Scientist: What surface does this minibinder cover on its target, a FeoA family protein from Methanolacinia?

The target sequence is MVLKKLCDLSAGEKGKISEFSGYQNESECMGLYPGMMIEVLTRDSSKGPCIIKTESGRMEIVMKREIASHMQVEKD

The starting binder is GSEEEARRTILELLREIKRLARERGAPVTIELAEFKPSNNSVLAVEAKDEELRKEVSEILKEIAKNIDKVPGESLKEIVEEVYSQ

In silico complex, binder last:
Amino acid sequence: MVLKKLCDLSAGEKGKISEFSGYQNESECMGLYPGMMIEVLTRDSSKGPCIIKTESGRMEIVMKREIASHMQVEKD
Amino acid sequence: GSEEEARRTILELLREIKRLARERGAPVTIELAEFKPSNNSVLAVEAKDEELRKEVSEILKEIAKNIDKVPGESLKEIVEEVYSQ
């Protein structure tokens, strides 16, 4: 088990959202909750935005780094 | 400038997502969430149709290359414009 910020995951990595250090209400309004599995689909650069896929597979989210830096992910 | 070019690119890419959904007869939802107080945003696209979703994924990669150049307020205006037609 490894804890990382979402902004530090590489393309293809999966993990479970463990907690938020900010933007929790906004993230939950978008359907992102602790305990949810997500997968990073792409990263343009280590400092740029990422695209994630939710566990249903139906929603893809373009997320700026600042937002992703406030989501902690439990990576296997 | 660079921000104006990025705004135009994102607008055209979102319009392309809507056109593809219409052509396939498959629903797509584009949502923006504003994250206060930082003037940040998250752009989410839901497509239940698997084939549409694959095309949308490629378009989102291009949007991601430009999104840091556009403030959240401008992204909100762009999404509103896409839906105002």
């Amino acid at each position: 088990m490894v804890l990382k910020k979402l902004c530090d995951l590489s393309a293809g990595e999966k993990g479970k959202i463990s907690e938020f250090s900010g933007y929790q209400n906004e993230s939950e309004c978008m359907g992102l909750y602790p305990g949810m599995m997500i997968e990073v689909l792409t990263r343009d650069s280590s400092k740029g935005p990422c695209i994630i896929k939710t566990e249903s597979g139906r929603m893809e989210i373009v997320m700026k780094r600042e937002i992703a830096s406030h989501m902690q992910v439990e990576k296997d | 400038g660079s921000e104006e070019e990025a705004r135009r690119t994102i607008l055209e890419l979102l319009r392309e997502i809507k056109r593809l959904a219409r052509e396939r007869g498959a629903p797509v939802t584009i949502e923006l969430a504003e994250f206060k107080p930082s003037n940040n945003s998250v752009l989410a696209v839901e497509a239940k149709d698997e084939e549409l979703r694959k095309e949308v994924s490629e378009i989102l990669k291009e949007i991601a290359k430009n999104i840091d150049k556009v403030p959240g307020e401008s992204l909100k205006e762009i999404v509103e414009e896409v839906y105002s037609q």

Colleague: It covers an exposed strand edge, target R58 to V62, pairing its own second strand with it. The binder's sheet lies against target Y23, E26 and M30, while its second helix covers target P49 and I51. All structures and binding effects here are computed, and none is measured.

Scientist: What does R53Q/D68Y do in the first round?

Colleague: Predicted affinity decreases, so the start remains the running best. In the binder's second helix, Q53 keeps arginine's hydrogen bond to the target G57 backbone but loses its packing against G57 and R58. Binder Y68 only grazes target P49, where aspartate sits closely. Either loss could matter.

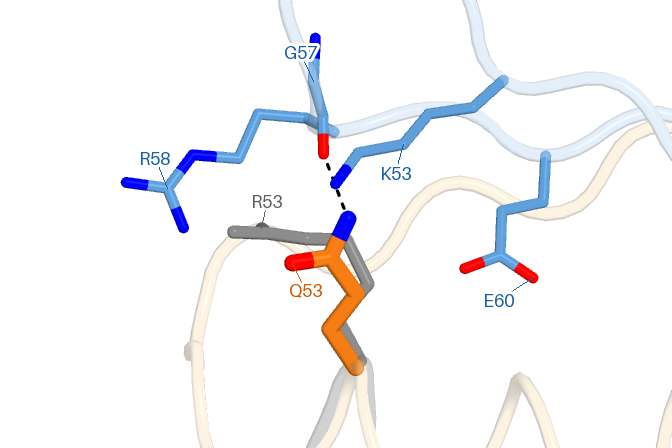
R53Q near target G57 and R58, with the old side chain gray, the new one orange and target residues blue. Here and below, any dashes link polar atoms that lie close in one sampled model; only those that persist from model to model count as bonds in the text.

Scientist: And F35L/A47G?

Colleague: Predicted affinity decreases. Binder F35 rests against target Y23, E26, S27 and I67, while binder A47 pairs with the target R58 backbone. The mutant cannot be placed reliably, so its contacts offer no explanation.

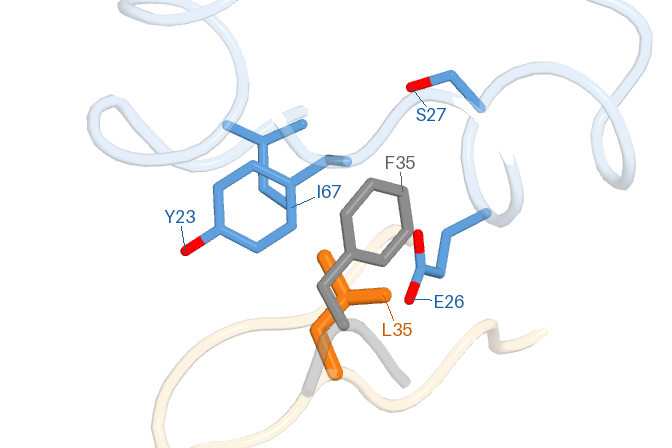
F35L with target Y23, E26, S27 and I67.

Scientist: What about S41A/I67F?

Colleague: Predicted affinity increases, making this the running best. Binder F67 keeps isoleucine's contacts with target P49 and V62 and adds M63 and K64. Binder position 41, previously in light contact, forms a backbone hydrogen bond with target K64, as does F67. Either mutation could be responsible.

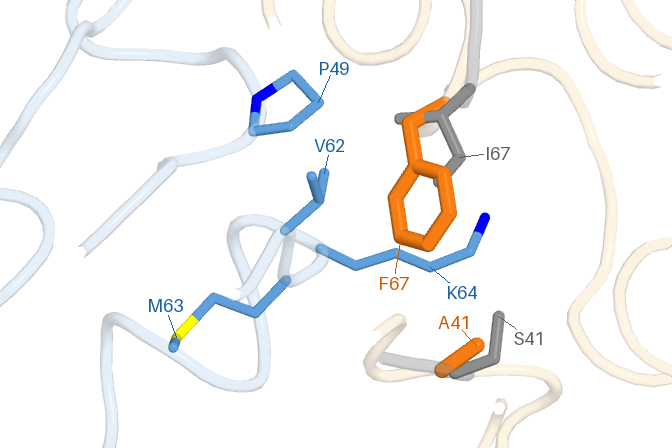
S41A/I67F with target P49, V62, M63 and K64.

Scientist: How does A64V/F67I fare?

Colleague: It increases predicted affinity and is carried forward. Binder A64 contacts target I51, whereas valine also reaches P49, C50 and V62, plausibly filling this hydrophobic patch better. The restored binder I67 loses target M63, and binder A41 loses its hydrogen bond, so neither contact appears essential.

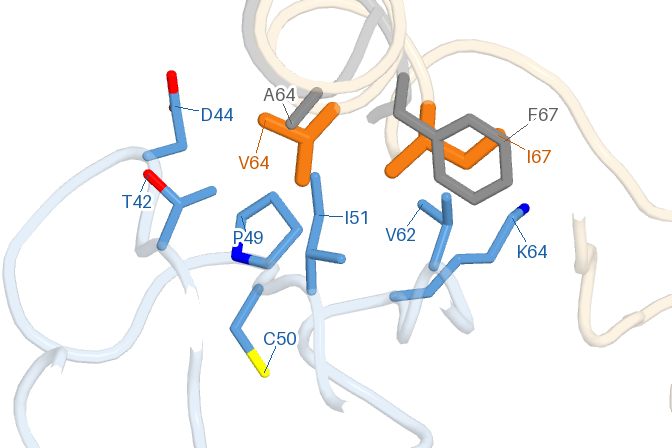
A64V/F67I with target P49, C50, I51, V62 and K64.

Scientist: What happens with L20I/V42A?

Colleague: There is a decrease in predicted affinity. On the binder's second strand, V42 touches target E26, M30 and I67, but alanine retains only M30, probably leaving a gap. Binder position 20, in the first helix, has no stable target contact in either form.

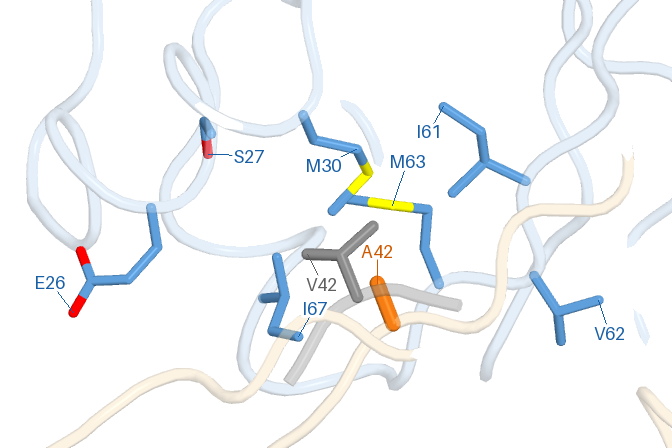
V42A with target E26, M30 and I67.

Scientist: And L43W/L60I?

Colleague: Predicted affinity decreases sharply. Binder L43 pairs backbones with target V62 and lies against it, while binder L60 meets target E60. No dependable bound arrangement emerges for the mutant. Tryptophan may be too bulky, or isoleucine may suit the helix less well.

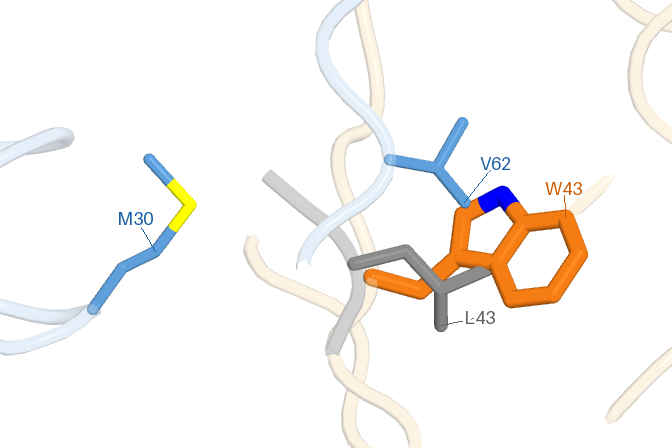
L43W with target M30 and V62.

Scientist: What does E31R/F35H do?

Colleague: It brings a large increase in predicted affinity and becomes the running best. On the binder's first strand, position 31 touches target M30 before and after. Binder F35, by now against target N25 and E26, gives way to a histidine against Y23 and E26. Binder S38 and N40 gain hydrogen bonds to target Y23 and K64, respectively. A more positive strand with a polar ring may suit the acidic target E26, though the credit cannot be divided.

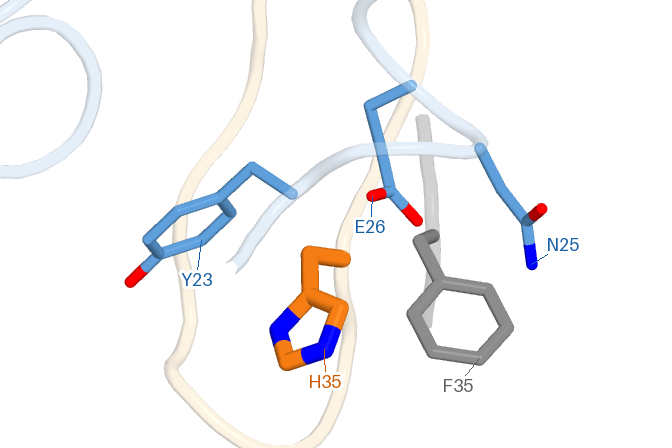
F35H with target Y23, N25 and E26.

Scientist: How about K48E/V64I?

Colleague: Predicted affinity is essentially unchanged, so neither is kept. In a binder loop, E48 forms a salt bridge with target R58, which lysine only brushes. Binder I64 adds target R43, D44 and V62 but loses C50. Extra contacts bring no evident benefit here.

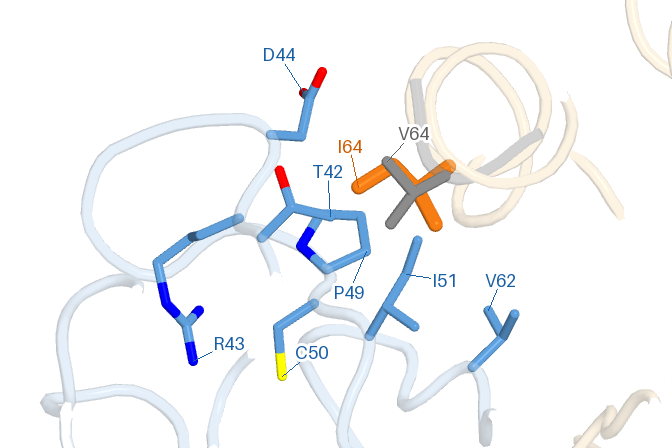
V64I with target R43, D44, P49, C50, I51 and V62.

Scientist: And A41V/L43V?

Colleague: This round decreases predicted affinity. Binder V43 preserves the backbone bond to target V62 but loses leucine's packing there, suggesting that side-chain reach matters. Binder position 41 stays in marginal contact.

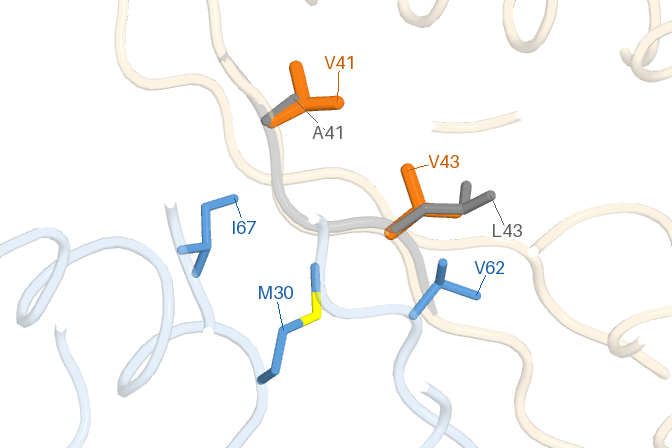
A41V/L43V with target M30, V62 and I67.

Scientist: What comes of A44Y/V64W?

Colleague: A steep decrease in predicted affinity. Binder A44 fits against target M30, M59 and I61, and binder V64 against target P49, C50 and I51. Large rings may overcrowd these sites, but the mutant's placement is too uncertain to tell.

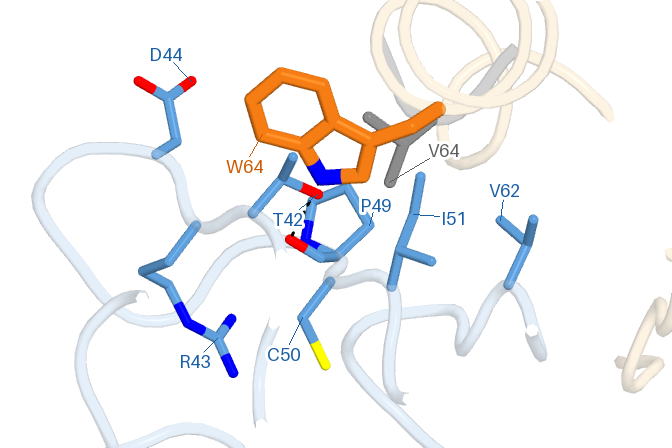
V64W with target P49, C50 and I51.

Scientist: What about V42A/R53K?

Colleague: Predicted affinity decreases. Binder A42 merely skims the surface that valine covers. Binder K53 keeps the hydrogen bond to target G57 but loses arginine's packing on G57 and R58. Both losses echo earlier rounds, though neither is isolated.

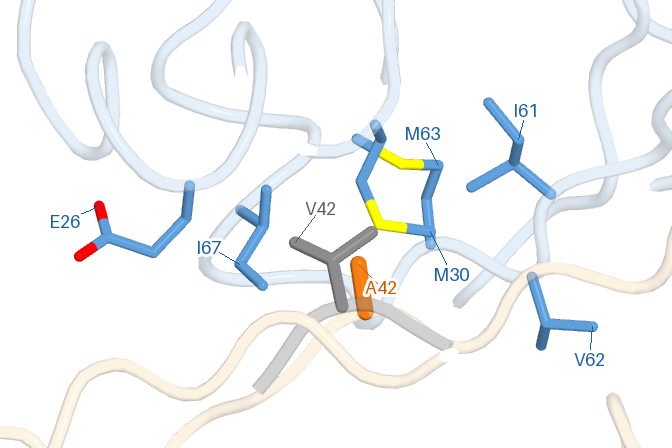
V42A with target E26, M30, I61 and I67.

Scientist: And L32A/E34M?

Colleague: The pair decreases predicted affinity. These first-strand binder positions scarcely reach target M30 and E26, respectively, before or after, so the contacts do not explain it.

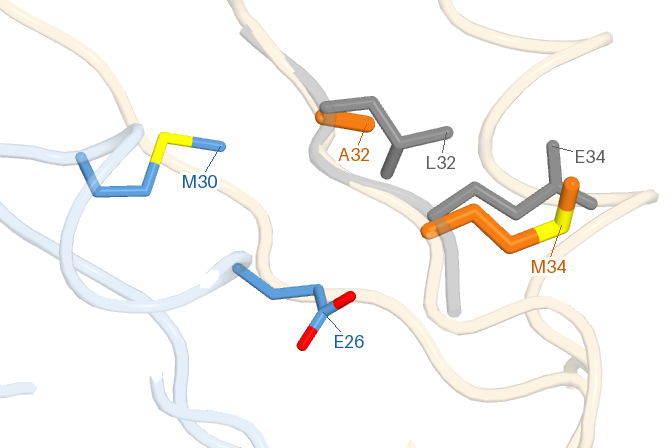
L32A/E34M with target E26 and M30.

Scientist: How does S57Y/V64L fare?

Colleague: Predicted affinity holds about level, and the running best stands. Binder Y57 trades serine's hydrogen bond with target E60 for one to the target L41 backbone, plus broader packing. Binder L64 keeps valine's contacts and adds target R43 and D44. This helix face seems to tolerate some extra bulk.

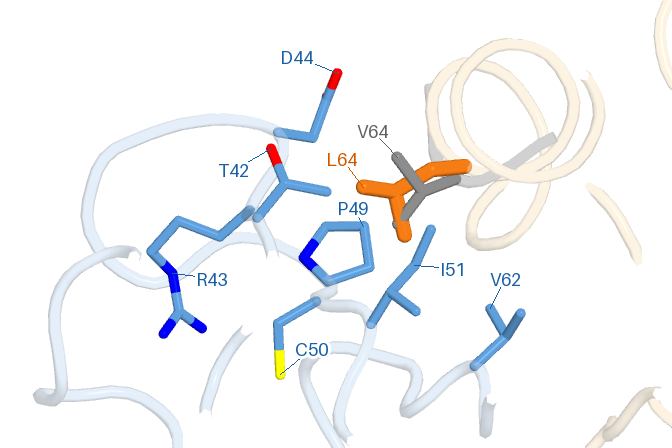
V64L with target R43, D44, P49, C50 and I51.

Scientist: What does R31L/K48Y do?

Colleague: It leaves predicted affinity about the same and is not kept. Binder L31 retains target M30 and adds M59, while binder Y48 lies closer against target R58 than lysine does. A positive charge at binder position 31 therefore seems dispensable, at least in this pairing.

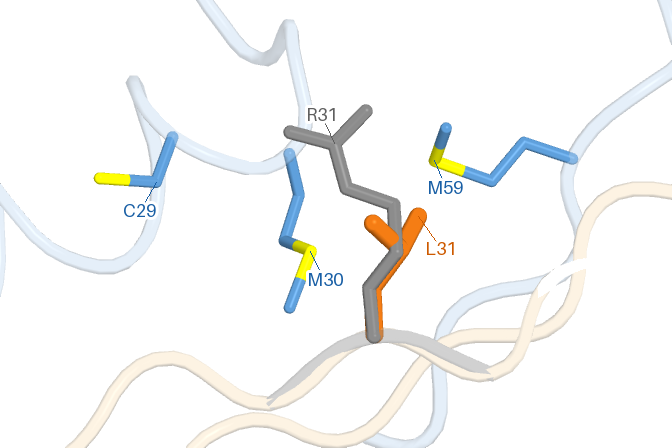
R31L with target C29, M30 and M59.

Scientist: And A44F/L60M?

Colleague: Predicted affinity decreases greatly. Binder F44 keeps target M30 and M59 but loses alanine's contact with I61. Binder M60 settles against target E60, which leucine now only grazes. As with tyrosine, a ring at binder position 44 may keep the strands from seating closely.

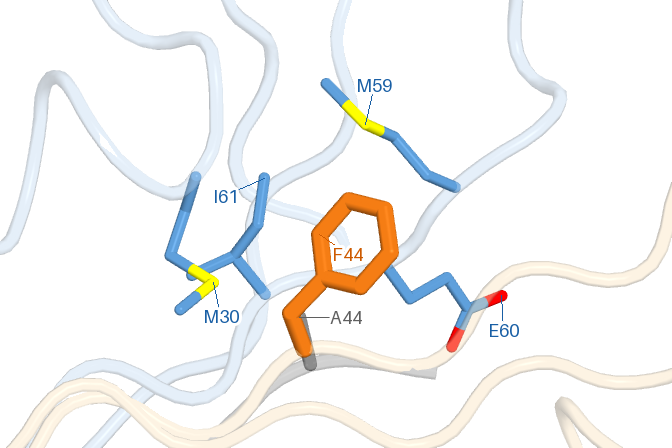
A44F with target M30, M59, E60 and I61.

Scientist: What about E46T/L75D?

Colleague: A large decrease in predicted affinity follows. Binder T46 keeps glutamate's contact with target R58 but loses M59. Binder position 75, in the third helix, has no lasting target contact either way, but a charge replacing leucine could destabilize the fold.

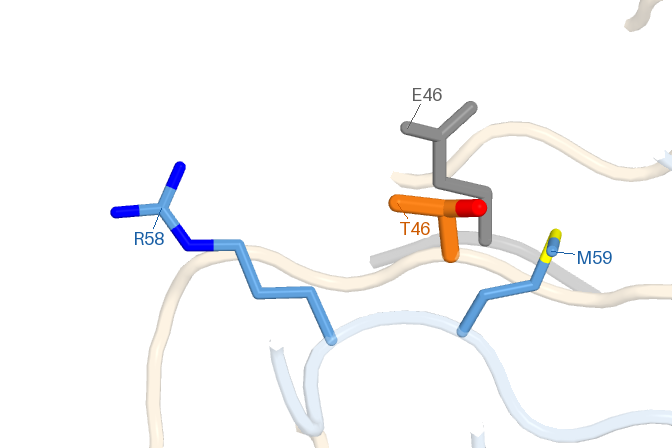
E46T with target R58 and M59.

Scientist: Which design is best overall?

Colleague: The one carrying E31R/F35H/S41A/A64V, with a large increase in predicted affinity over the start and a confidently modelled interface.

Its sequence is GSEEEARRTILELLREIKRLARERGAPVTIRLAEHKPSNNAVLAVEAKDEELRKEVSEILKEIVKNIDKVPGESLKEIVEEVYSQ

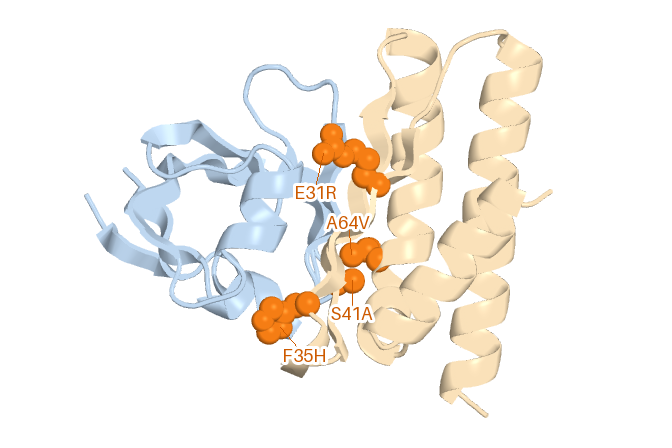
The final complex, with the target pale blue, the binder pale orange and side chains that differ from the start as orange spheres.

Scientist: So what does this target want from a binder?

Colleague: The predictions favor a strand whose positions 43, 45 and 47 pair backbones with target V62, E60 and R58. Along it they favor valine at 42 and a small alanine at 44, both against target M30, and leucine at 43 reaching target V62. On the binder's second helix, they favor arginine at 53 against target G57 and R58, with medium aliphatic side chains at 64 and 67 over target P49. Near target Y23, E26 and M30, they favor binder H35 with arginine or leucine at 31, supported by hydrogen bonds from binder S38 and N40.

Because the mutations come in pairs, each preference is an inference. With that caution, the predictions argue against aromatic rings at binder positions 43 and 44, shorter side chains at 42 and 43, replacing R53 or L60, and putting a charge in place of L75.